Side-chain chemistry of a nanobody against a bacterial bis(5'-nucleosyl)-tetraphosphatase

The site on this bacterial symmetrical bis(5'-nucleosyl)-tetraphosphatase posed a problem of mixed chemistry. Its largely helical surface set nonpolar side chains, which favor burial, beside acidic and basic ones, which need water or a polar partner. A nanobody covering it had to accommodate both. All structures and outcomes here were computed rather than measured, so every effect on binding is a prediction.

Target sequence: MKDEYIKIQEKLKKRLSEKRYAHTIGVSYTAAAMAMRYGLNVDDAAMAGLLHDCAKYMTDDELIEKCKKYGIECSETEKRNGYLLHAKLGAYYVKEKYGIDNDEICSAVRYHTTGKPVMSVLEAIVFTADYIEPGRKILPNFKLIRSMAFVDLDEAVYLILKNTLSYLSDEKKSEAGKEKEIDEHSVEAYKYYKKIHDEKGIK

Starting nanobody: EVQLVESGGGLVQPGGSLTLSCAASGFTLSNDPLAWYRQAPGKKRELVAFINDEGDTYYMDSVKGRFTISRDNAKNSVYLQMNSLRAEDTAVYYCAAFIPAILELSWGQGTLVTVSS

Structure prediction before any mutation:
Amino acid sequence: MKDEYIKIQEKLKKRLSEKRYAHTIGVSYTAAAMAMRYGLNVDDAAMAGLLHDCAKYMTDDELIEKCKKYGIECSETEKRNGYLLHAKLGAYYVKEKYGIDNDEICSAVRYHTTGKPVMSVLEAIVFTADYIEPGRKILPNFKLIRSMAFVDLDEAVYLILKNTLSYLSDEKKSEAGKEKEIDEHSVEAYKYYKKIHDEKGIK
Amino acid sequence: EVQLVESGGGLVQPGGSLTLSCAASGFTLSNDPLAWYRQAPGKKRELVAFINDEGDTYYMDSVKGRFTISRDNAKNSVYLQMNSLRAEDTAVYYCAAFIPAILELSWGQGTLVTVSS
């Protein structure tokens, strides 16, 4: 694993922008630390974080073309919003390009941007690490979320989804002439994690 | 050795108040995120209140405005002030601290709070 990690890391350094690569390394090690906290395989979490944006060097049109080439179905929404395909194509690349035969890692890469209902612990770790890694700019409640990530993972996921959907739904940004895209997976993930949050409160 | 010891639980009438205390030994609380959890009979353990090393606080919705978490670094302790108590607040309350040096969550033994007429 260590040698394989380094080989993949070297390939990604050549393909990703300097900023994207630095972010990728931050996510990899943040996910590893979270795996230590939550009792998961540390190497698997580090690899999932390393690969999470492995397709993030392509244009929307390139993502669509690669998905067609490999027989990966694209929805009409994804064709209009090609950036959504980086997680889907990235998950395909985990096994087919980088030789990592691990379905849990593939799924963590697949859902790292949007989340999904009932995420595995590895999926939730990568989703959260992507949001909190040390290179991220600080936003309101950011330090609370970073602290929460190591105490209560489900609550951290809920807070991240709440912040993300609130930001994308802001009427002021719609009035600026550019509507923010909201993926249906994120909406369904938010409903699920809000339900867990509400059930902790026992009505 | 790392230890957290809760105290202050007891029987209280609806509308009453209690202060829970959690004293730490074997580590310094000033740098650790701290939480109060509770577990009612037949229910999962749930987060009640959280405070991080910078003093940011977070509360479950059902206790917002009624409960206050605080820390006293000089006494190496964390507190939960519980006001306007309701029957549904009946539970065993647990203090928890995240210990960054070992990446583990440490728990106290629990203290029982019963809200009943």
């Amino acid at each position: 694993m260590k040698d394989e990690y380094i080989k993949i890391q070297e390939k990604l350094k050549k393909r990703l922008s300097e900023k994207r690569y630095a972010h990728t390394i931050g996510v990899s090690y943040t996910a590893a630390a979270m795996a230590m906290r939550y009792g998961l395989n540390v190497d698997d979490a580090a690899m999932a974080g390393l690969l999470h944006d492995c397709a993030k060097y392509m244009t929307d049109d390139e993502l669509i073309e690669k998905c067609k080439k490999y027989g990966i179905e694209c929805s009409e929404t994804e064709k209009r919003n090609g950036y959504l395909l980086h997680a889907k194509l990235g998950a395909y690349y985990v096994k087919e390009k980088y030789g990592i035969d691990n379905d849990e890692i593939c799924s963590a890469v697949r859902y790292h941007t949007t989340g999904k209902p009932v995420m595995s612990v590895l999926e939730a770790i990568v989703f959260t690490a992507d949001y909190i890694e040390p290179g991220r700019k600080i936003l309101p409640n950011f330090k609370l979320i970073r602290s929460m990530a190591f105490v209560d993972l489900d609550e951290a996921v809920y807070l991240i989804l709440k912040n993300t959907l609130s930001y994308l739904s802001d009427e002021k940004k719609s009035e600026a002439g550019k509507e923010k895209e909201i993926d249906e997976h994120s909406v369904e993930a938010y409903k699920y994690y809000k339900k867990i949050h509400d059930e902790k409160g026992i009505k | 050795e790392v230890q957290l010891v809760e105290s202050g639980g007891g029987l209280v009438q609806p509308g009453g108040s209690l202060t829970l205390s959690c004293a730490a030994s074997g580590f310094t609380l000033s740098n650790d995120p701290l939480a109060w959890y509770r577990q009612a009979p037949g229910k999962k353990r749930e987060l009640v209140a959280f405070i991080n090393d910078e003093g940011d606080t977070y509360y479950m919705d059902s206790v917002k405005g009624r409960f206050t978490i605080s820390r006293d670094n000089a006494k190496n302790s964390v507190y939960l002030q519980m006001n306007s108590l309701r029957a549904e607040d009946t539970a065993v309350y647990y203090c928890a601290a995240f210990i960054p040096a070992i990446l583990e969550l440490s728990w106290g033994q629990g203290t029982l709070v019963t809200v009943s007429s």

Residues were numbered sequentially along each chain, not by an antibody scheme. Each trial was compared with the current lead, initially the starting nanobody.

Trial 1 made D56E in CDR2, where the binder's Asp56 only grazed target Lys143 and Leu144. The variant was predicted to bind better and became the current lead. Glu56 formed a hydrogen bond to the backbone of Leu144, probably because its extra methylene gave the same negative charge a longer reach.

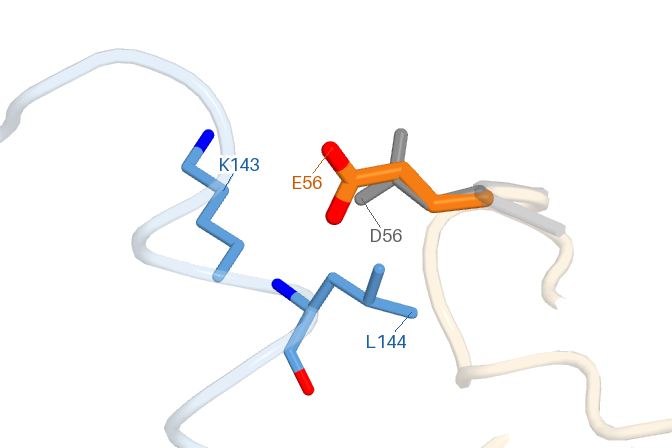
D56E beside target Lys143 and Leu144, with the old side chain gray, the new one orange and target residues blue. In every panel, a dashed line is a polar contact in that particular model; the text follows the consensus of the predictions, so the two can differ.

Trial 2 made Y58L in CDR2. The binder's Tyr58 lay against target Leu144, Met148, Glu155 and Leu159, and hydrogen bonded to Glu155 and His197. The substitution was expected to leave the nanobody less able to bind. Leu58 kept only the contacts with the target leucines, and binder Asp61 also lost its hydrogen bond to His197. Leucine apparently supplied some of the ring's nonpolar surface but could not replace its reach or hydroxyl.

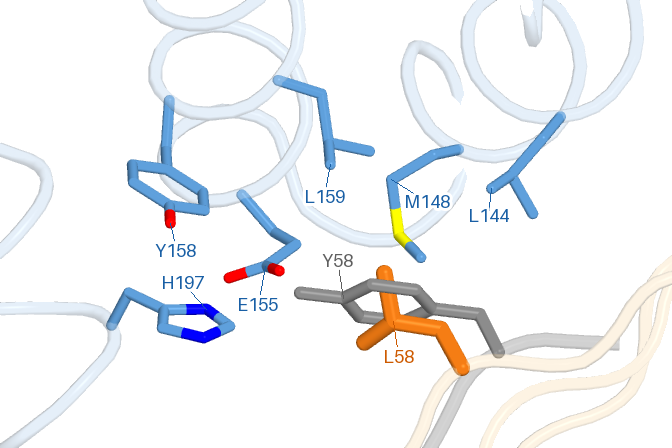
Y58L with target Leu144, Met148, Glu155, Tyr158, Leu159 and His197.

In trial 3, F50K replaced a CDR2 phenylalanine that rested on target Leu144, Ser147, Met148 and Val151. Modeling suggested much looser binding than in the current lead. No reliable bound arrangement emerged, plausibly because a charged amine is costly to bury on such a nonpolar patch.

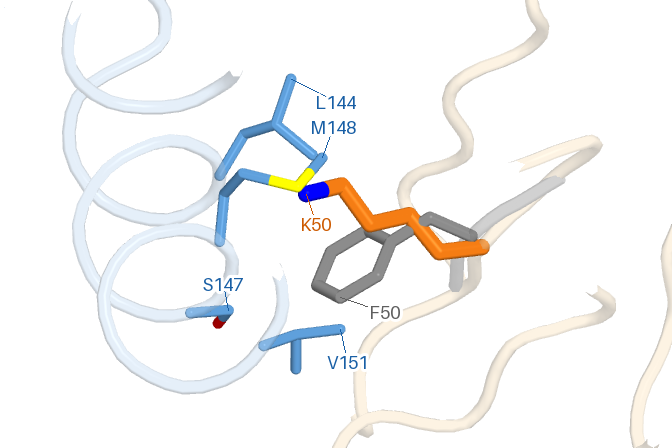
F50K laid onto the earlier design's pose, with target Leu144, Ser147, Met148 and Val151.

Trial 4 made L105Q in CDR3, where the leucine contacted target Arg37 and Val151. Predicted affinity fell sharply as a result. The complex could not be placed with confidence, but a polar amide was probably a poor partner for valine and the hydrocarbon stem of arginine.

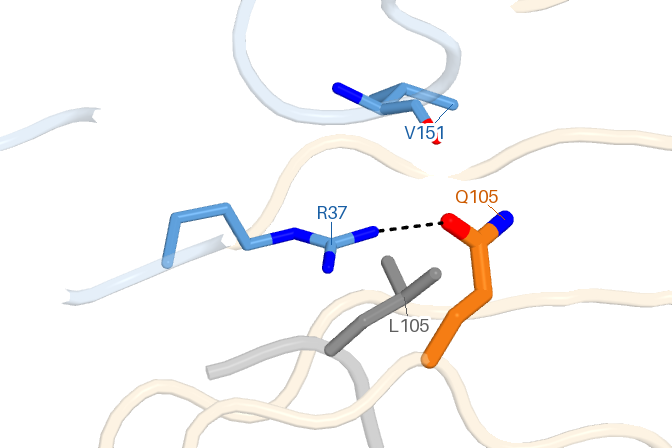
L105Q with target Arg37 and Val151.

Trial 5, Y58I, exchanged the CDR2 tyrosine that spanned target Leu144, Met148 and Leu159 and bonded to Glu155 and His197. The computed outcome was a loss of binding. Like leucine, Ile58 touched only Leu144 and Leu159, suggesting that different branching could not make up for the missing ring and hydroxyl.

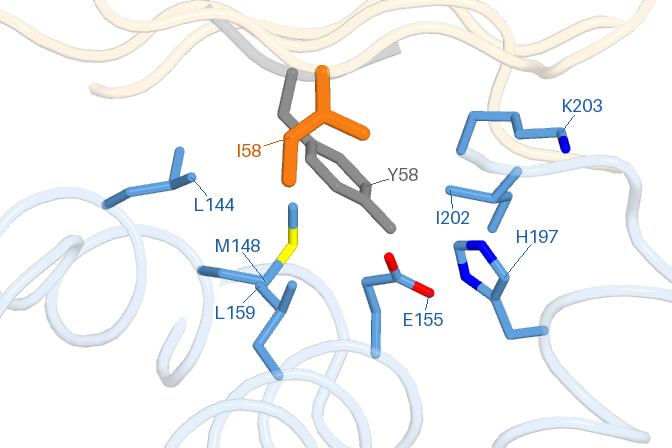
Y58I among target residues including Leu144, Met148, Glu155, Leu159 and His197.

In trial 6, E56K reversed the charge of the CDR2 glutamate that bonded to the backbone of target Leu144. The variant was predicted to bind far worse. Its placement was uncertain, though repulsion from nearby target Lys143 would explain why both acidic residues fared better here than lysine.

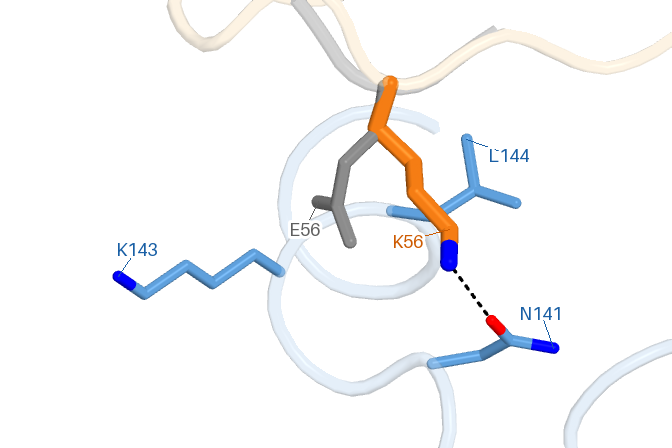
E56K with target Asn141, Lys143 and Leu144.

Trial 7 made F50H, changing the binder ring that covered target Leu144, Ser147, Met148 and Val151. This was expected to leave the nanobody much less able to bind. Modeling gave no dependable complex. Histidine is aromatic but smaller and more polar than phenylalanine, so a flat ring alone seemed insufficient for this patch.

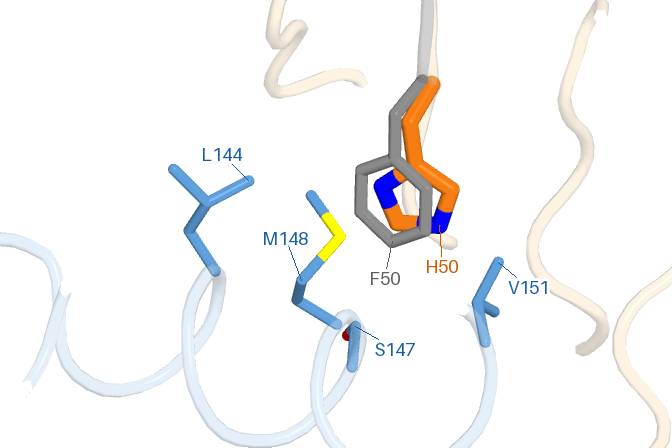
F50H overlaid on the earlier design's pose, with target Leu144, Ser147, Met148 and Val151.

Trial 8, F98Y, added a hydroxyl to the CDR3 phenylalanine lying against target Arg37 and Phe150. The calculations pointed to greatly loosened binding, and the new contacts could not be assigned reliably. The hydroxyl may have lacked either room or a partner to repay its removal from water.

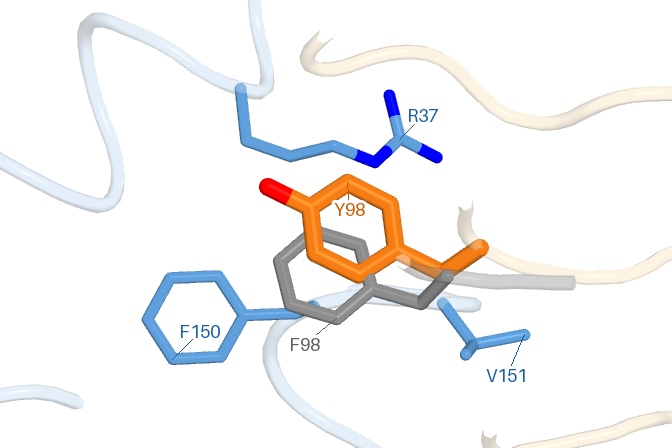
F98Y with target Arg37, Phe150 and Val151.

In trial 9, Y58E put an acid in place of the binder tyrosine that joined nonpolar packing to hydrogen bonds with target Glu155 and His197. Predicted affinity dropped steeply. Unlike the aliphatic replacements, glutamate yielded no convincing complex. It probably gave up the remaining hydrophobic contact while bringing a negative charge toward Glu155.

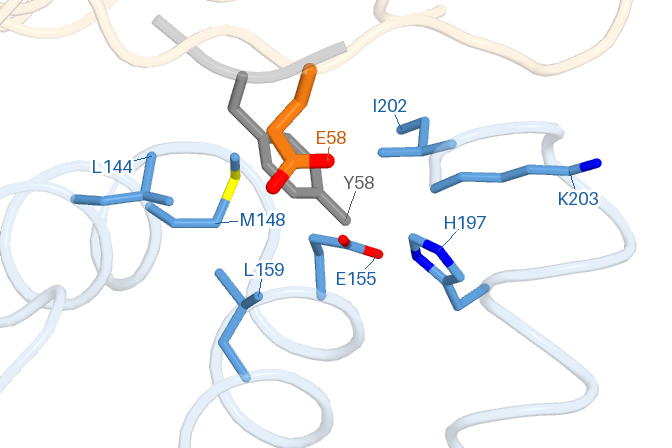
Y58E among target residues including Leu144, Met148, Glu155, Leu159 and His197.

Trial 10 made F98Q, replacing the CDR3 ring beside target Arg37 and Phe150 with a flexible amide. The modeled outcome was a large loss of binding, with no well-defined docking. Glutamine presumably could not supply the broad nonpolar face that suits packing against arginine and another aromatic ring.

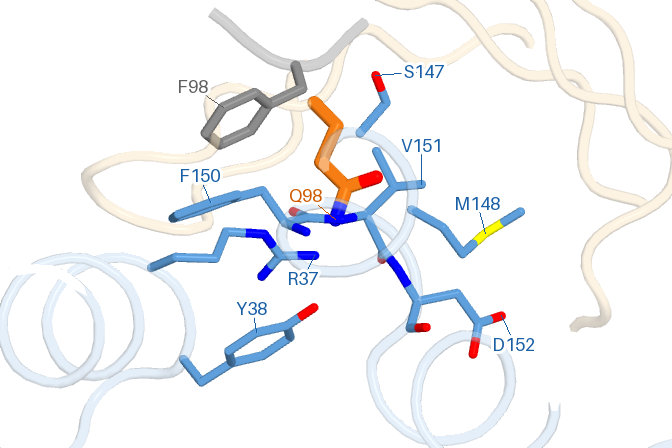
F98Q laid onto the earlier design's pose, among target residues including Arg37, Phe150 and Val151.

Trial 11 made L103N in CDR3, where the leucine touched target Met36. The variant was predicted to bind far more weakly. Its bound geometry remained unresolved, but the short, polar asparagine was a likely mismatch for methionine's hydrophobic side chain.

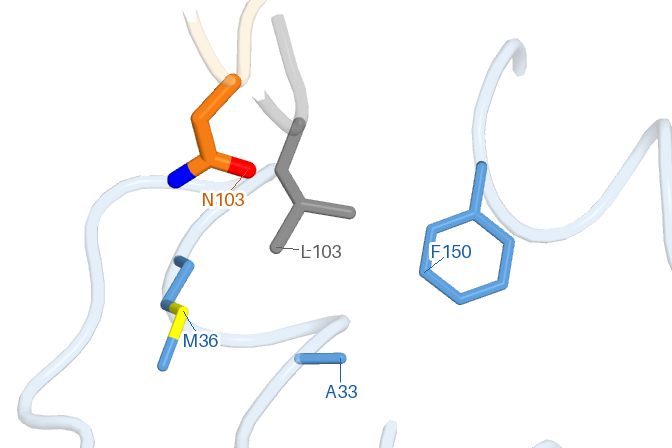
L103N overlaid on the earlier design's pose, with target Ala33, Met36 and Phe150.

In trial 12, F98V put a small, branched hydrophobic residue where the binder's phenylalanine met target Arg37 and Phe150. The nanobody was expected to be far less able to bind. No trustworthy arrangement was found. Valine was probably too short to bridge the gap, implying that size mattered here as well as nonpolar character.

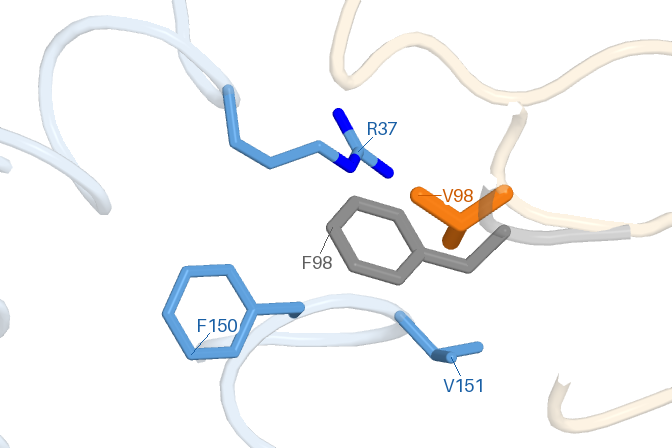
F98V with target Arg37, Phe150 and Val151.

Trial 13 made D53L at a CDR2 aspartate with no persistent target contact. The modeled complex suggested looser binding. Leu53 made no lasting contact either, so the contacts did not explain the result, although an effect on loop shape was possible.

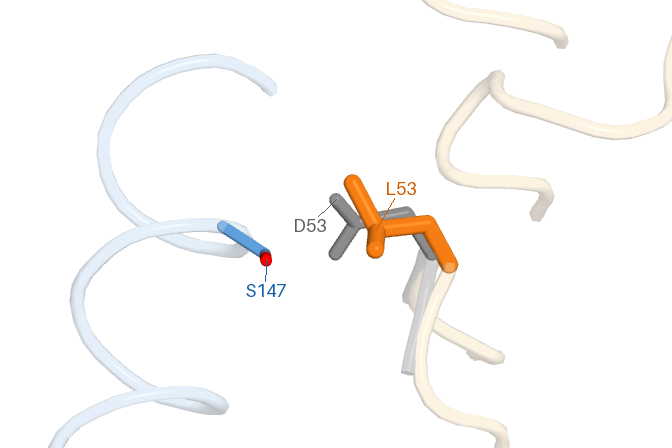
D53L with target Ser147.

Trial 14 made P33A in CDR1, where the proline sat against target Ser147. Predicted affinity increased, and P33A joined D56E in the current lead. The binder's Ala33 only brushed target Ser147 and Val151, and its Asp61 lost the hydrogen bond to target His197. These contacts did not account for the gain. Removing the proline ring may have let neighboring residues settle more favorably.

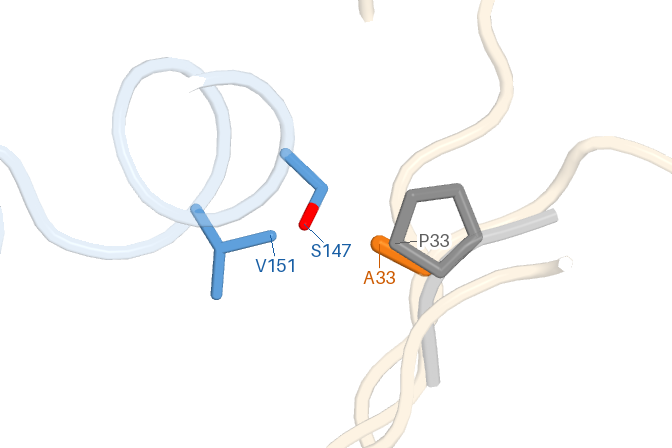
P33A with target Ser147 and Val151.

In trial 15, L103K replaced the CDR3 leucine, which by then contacted target Ala33, Met36 and Phe150. The computed outcome was a severe loss of binding, and the nanobody had no clear placement. Together with asparagine, lysine suggested that this nonpolar patch disfavored polar groups, whether short and neutral or long and charged.

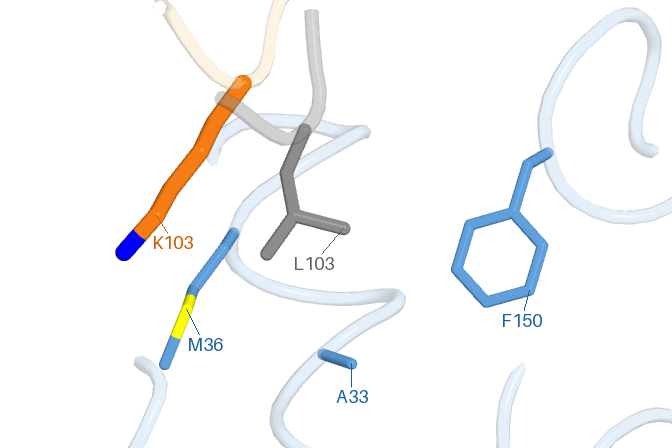
L103K laid onto the earlier design's pose, with target Ala33, Met36 and Phe150.

Trial 16 made E104S in CDR3, at a glutamate that had no consistent contact with the target. The variant was predicted to bind better, and E104S was carried forward with P33A and D56E. Ser104 also lacked a stable contact, leaving the cause open. One possibility was that removing a charge between binder Leu103 and Leu105 made that stretch easier to bury.

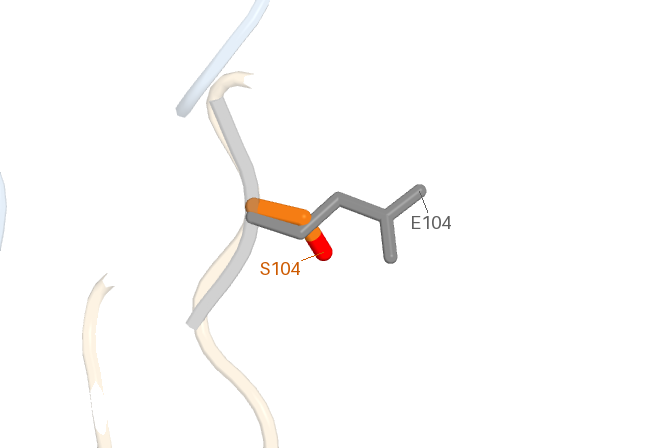
E104S, with no target residue close enough to be drawn.

Trial 17, F50Y, added a hydroxyl to the CDR2 ring seated on target Leu144, Ser147, Met148 and Val151. It was expected to leave the nanobody much less able to bind, and no credible complex emerged. As with lysine and histidine, polarity on this patch was the likely difficulty, perhaps compounded by crowding.

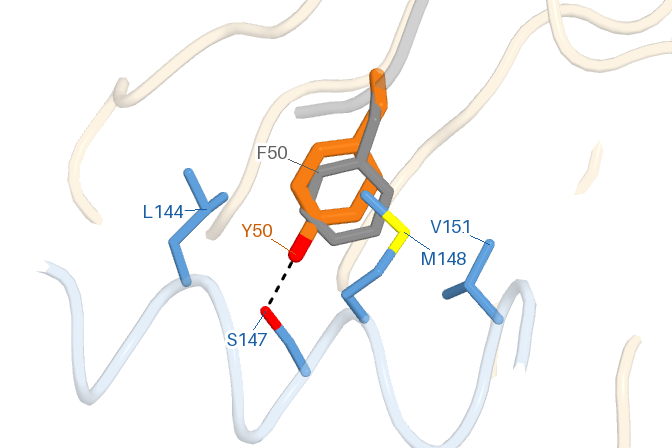
F50Y with target Leu144, Ser147, Met148 and Val151.

Trial 18 made F98L, where the current lead's phenylalanine contacted target Arg37, Phe150 and Val151. The modeled complex indicated far looser binding. Leu98 retained only Phe150. Elsewhere, binder Asn52 lost its hydrogen bond to target Ser147, and binder Met60 left target Glu155. Binder Glu56 and Tyr58 regained hydrogen bonds to the target's Leu144 backbone and His197, respectively, but these apparently could not offset the loss of the ring.

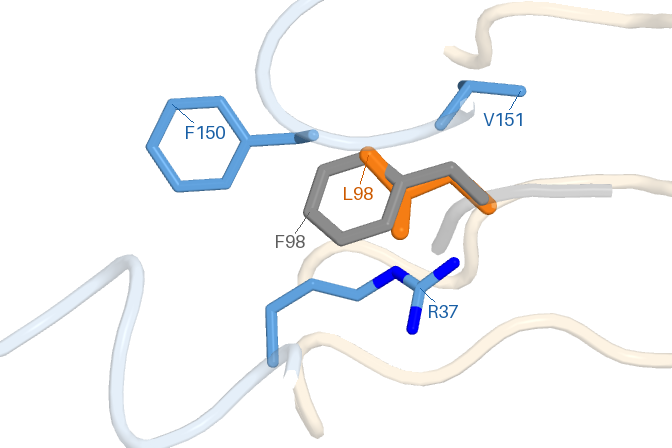
F98L with target Arg37, Phe150 and Val151.

The best design overall was P33A+D56E+E104S, which was predicted to bind far better than the start and had a confidently modeled interface.

Final nanobody: EVQLVESGGGLVQPGGSLTLSCAASGFTLSNDALAWYRQAPGKKRELVAFINDEGETYYMDSVKGRFTISRDNAKNSVYLQMNSLRAEDTAVYYCAAFIPAILSLSWGQGTLVTVSS

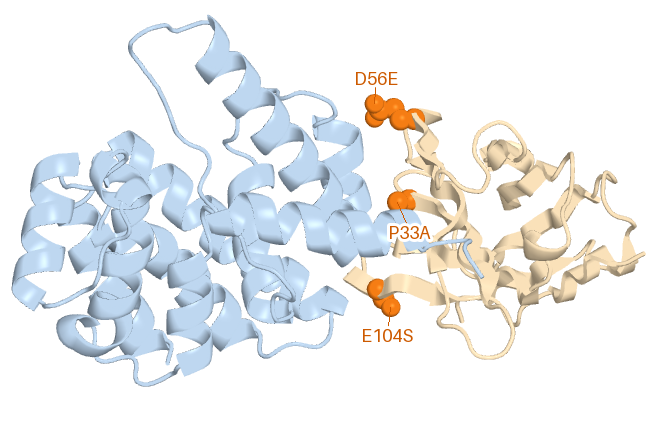
The final complex, with the target pale blue, the binder pale orange and the side chains changed by P33A+D56E+E104S as orange spheres.

The predictions favored a closely fitted hydrophobic center. Binder Phe50 covered target Leu144, Ser147, Met148 and Val151, while binder Phe98 met target Arg37, Phe150 and Val151. Both positions preferred phenylalanine to every replacement tried, even tyrosine. Leucine was favored over polar alternatives at binder position 103, against target Ala33 and Met36, and at 105, against target Arg37 and Val151. Binder position 58 favored tyrosine, which combined broad packing with a hydrogen bond to target Glu155.

Polar contacts surrounded this center in the final model, including a salt bridge from binder Glu54 to target Lys143 and hydrogen bonds from binder Tyr37, Asn52 and Asp61 to target Asp152, Ser147 and His197, respectively. None of those binder positions was varied. The predictions also favored alanine at binder position 33, aspartate at 53, serine at 104 and glutamate at 56, although Glu56 no longer showed its hydrogen bond in the final model. They argued against polar groups at binder positions 50, 98, 103 and 105, aliphatic replacements for the rings at 58 and 98, and like charges near target Lys143 or Glu155.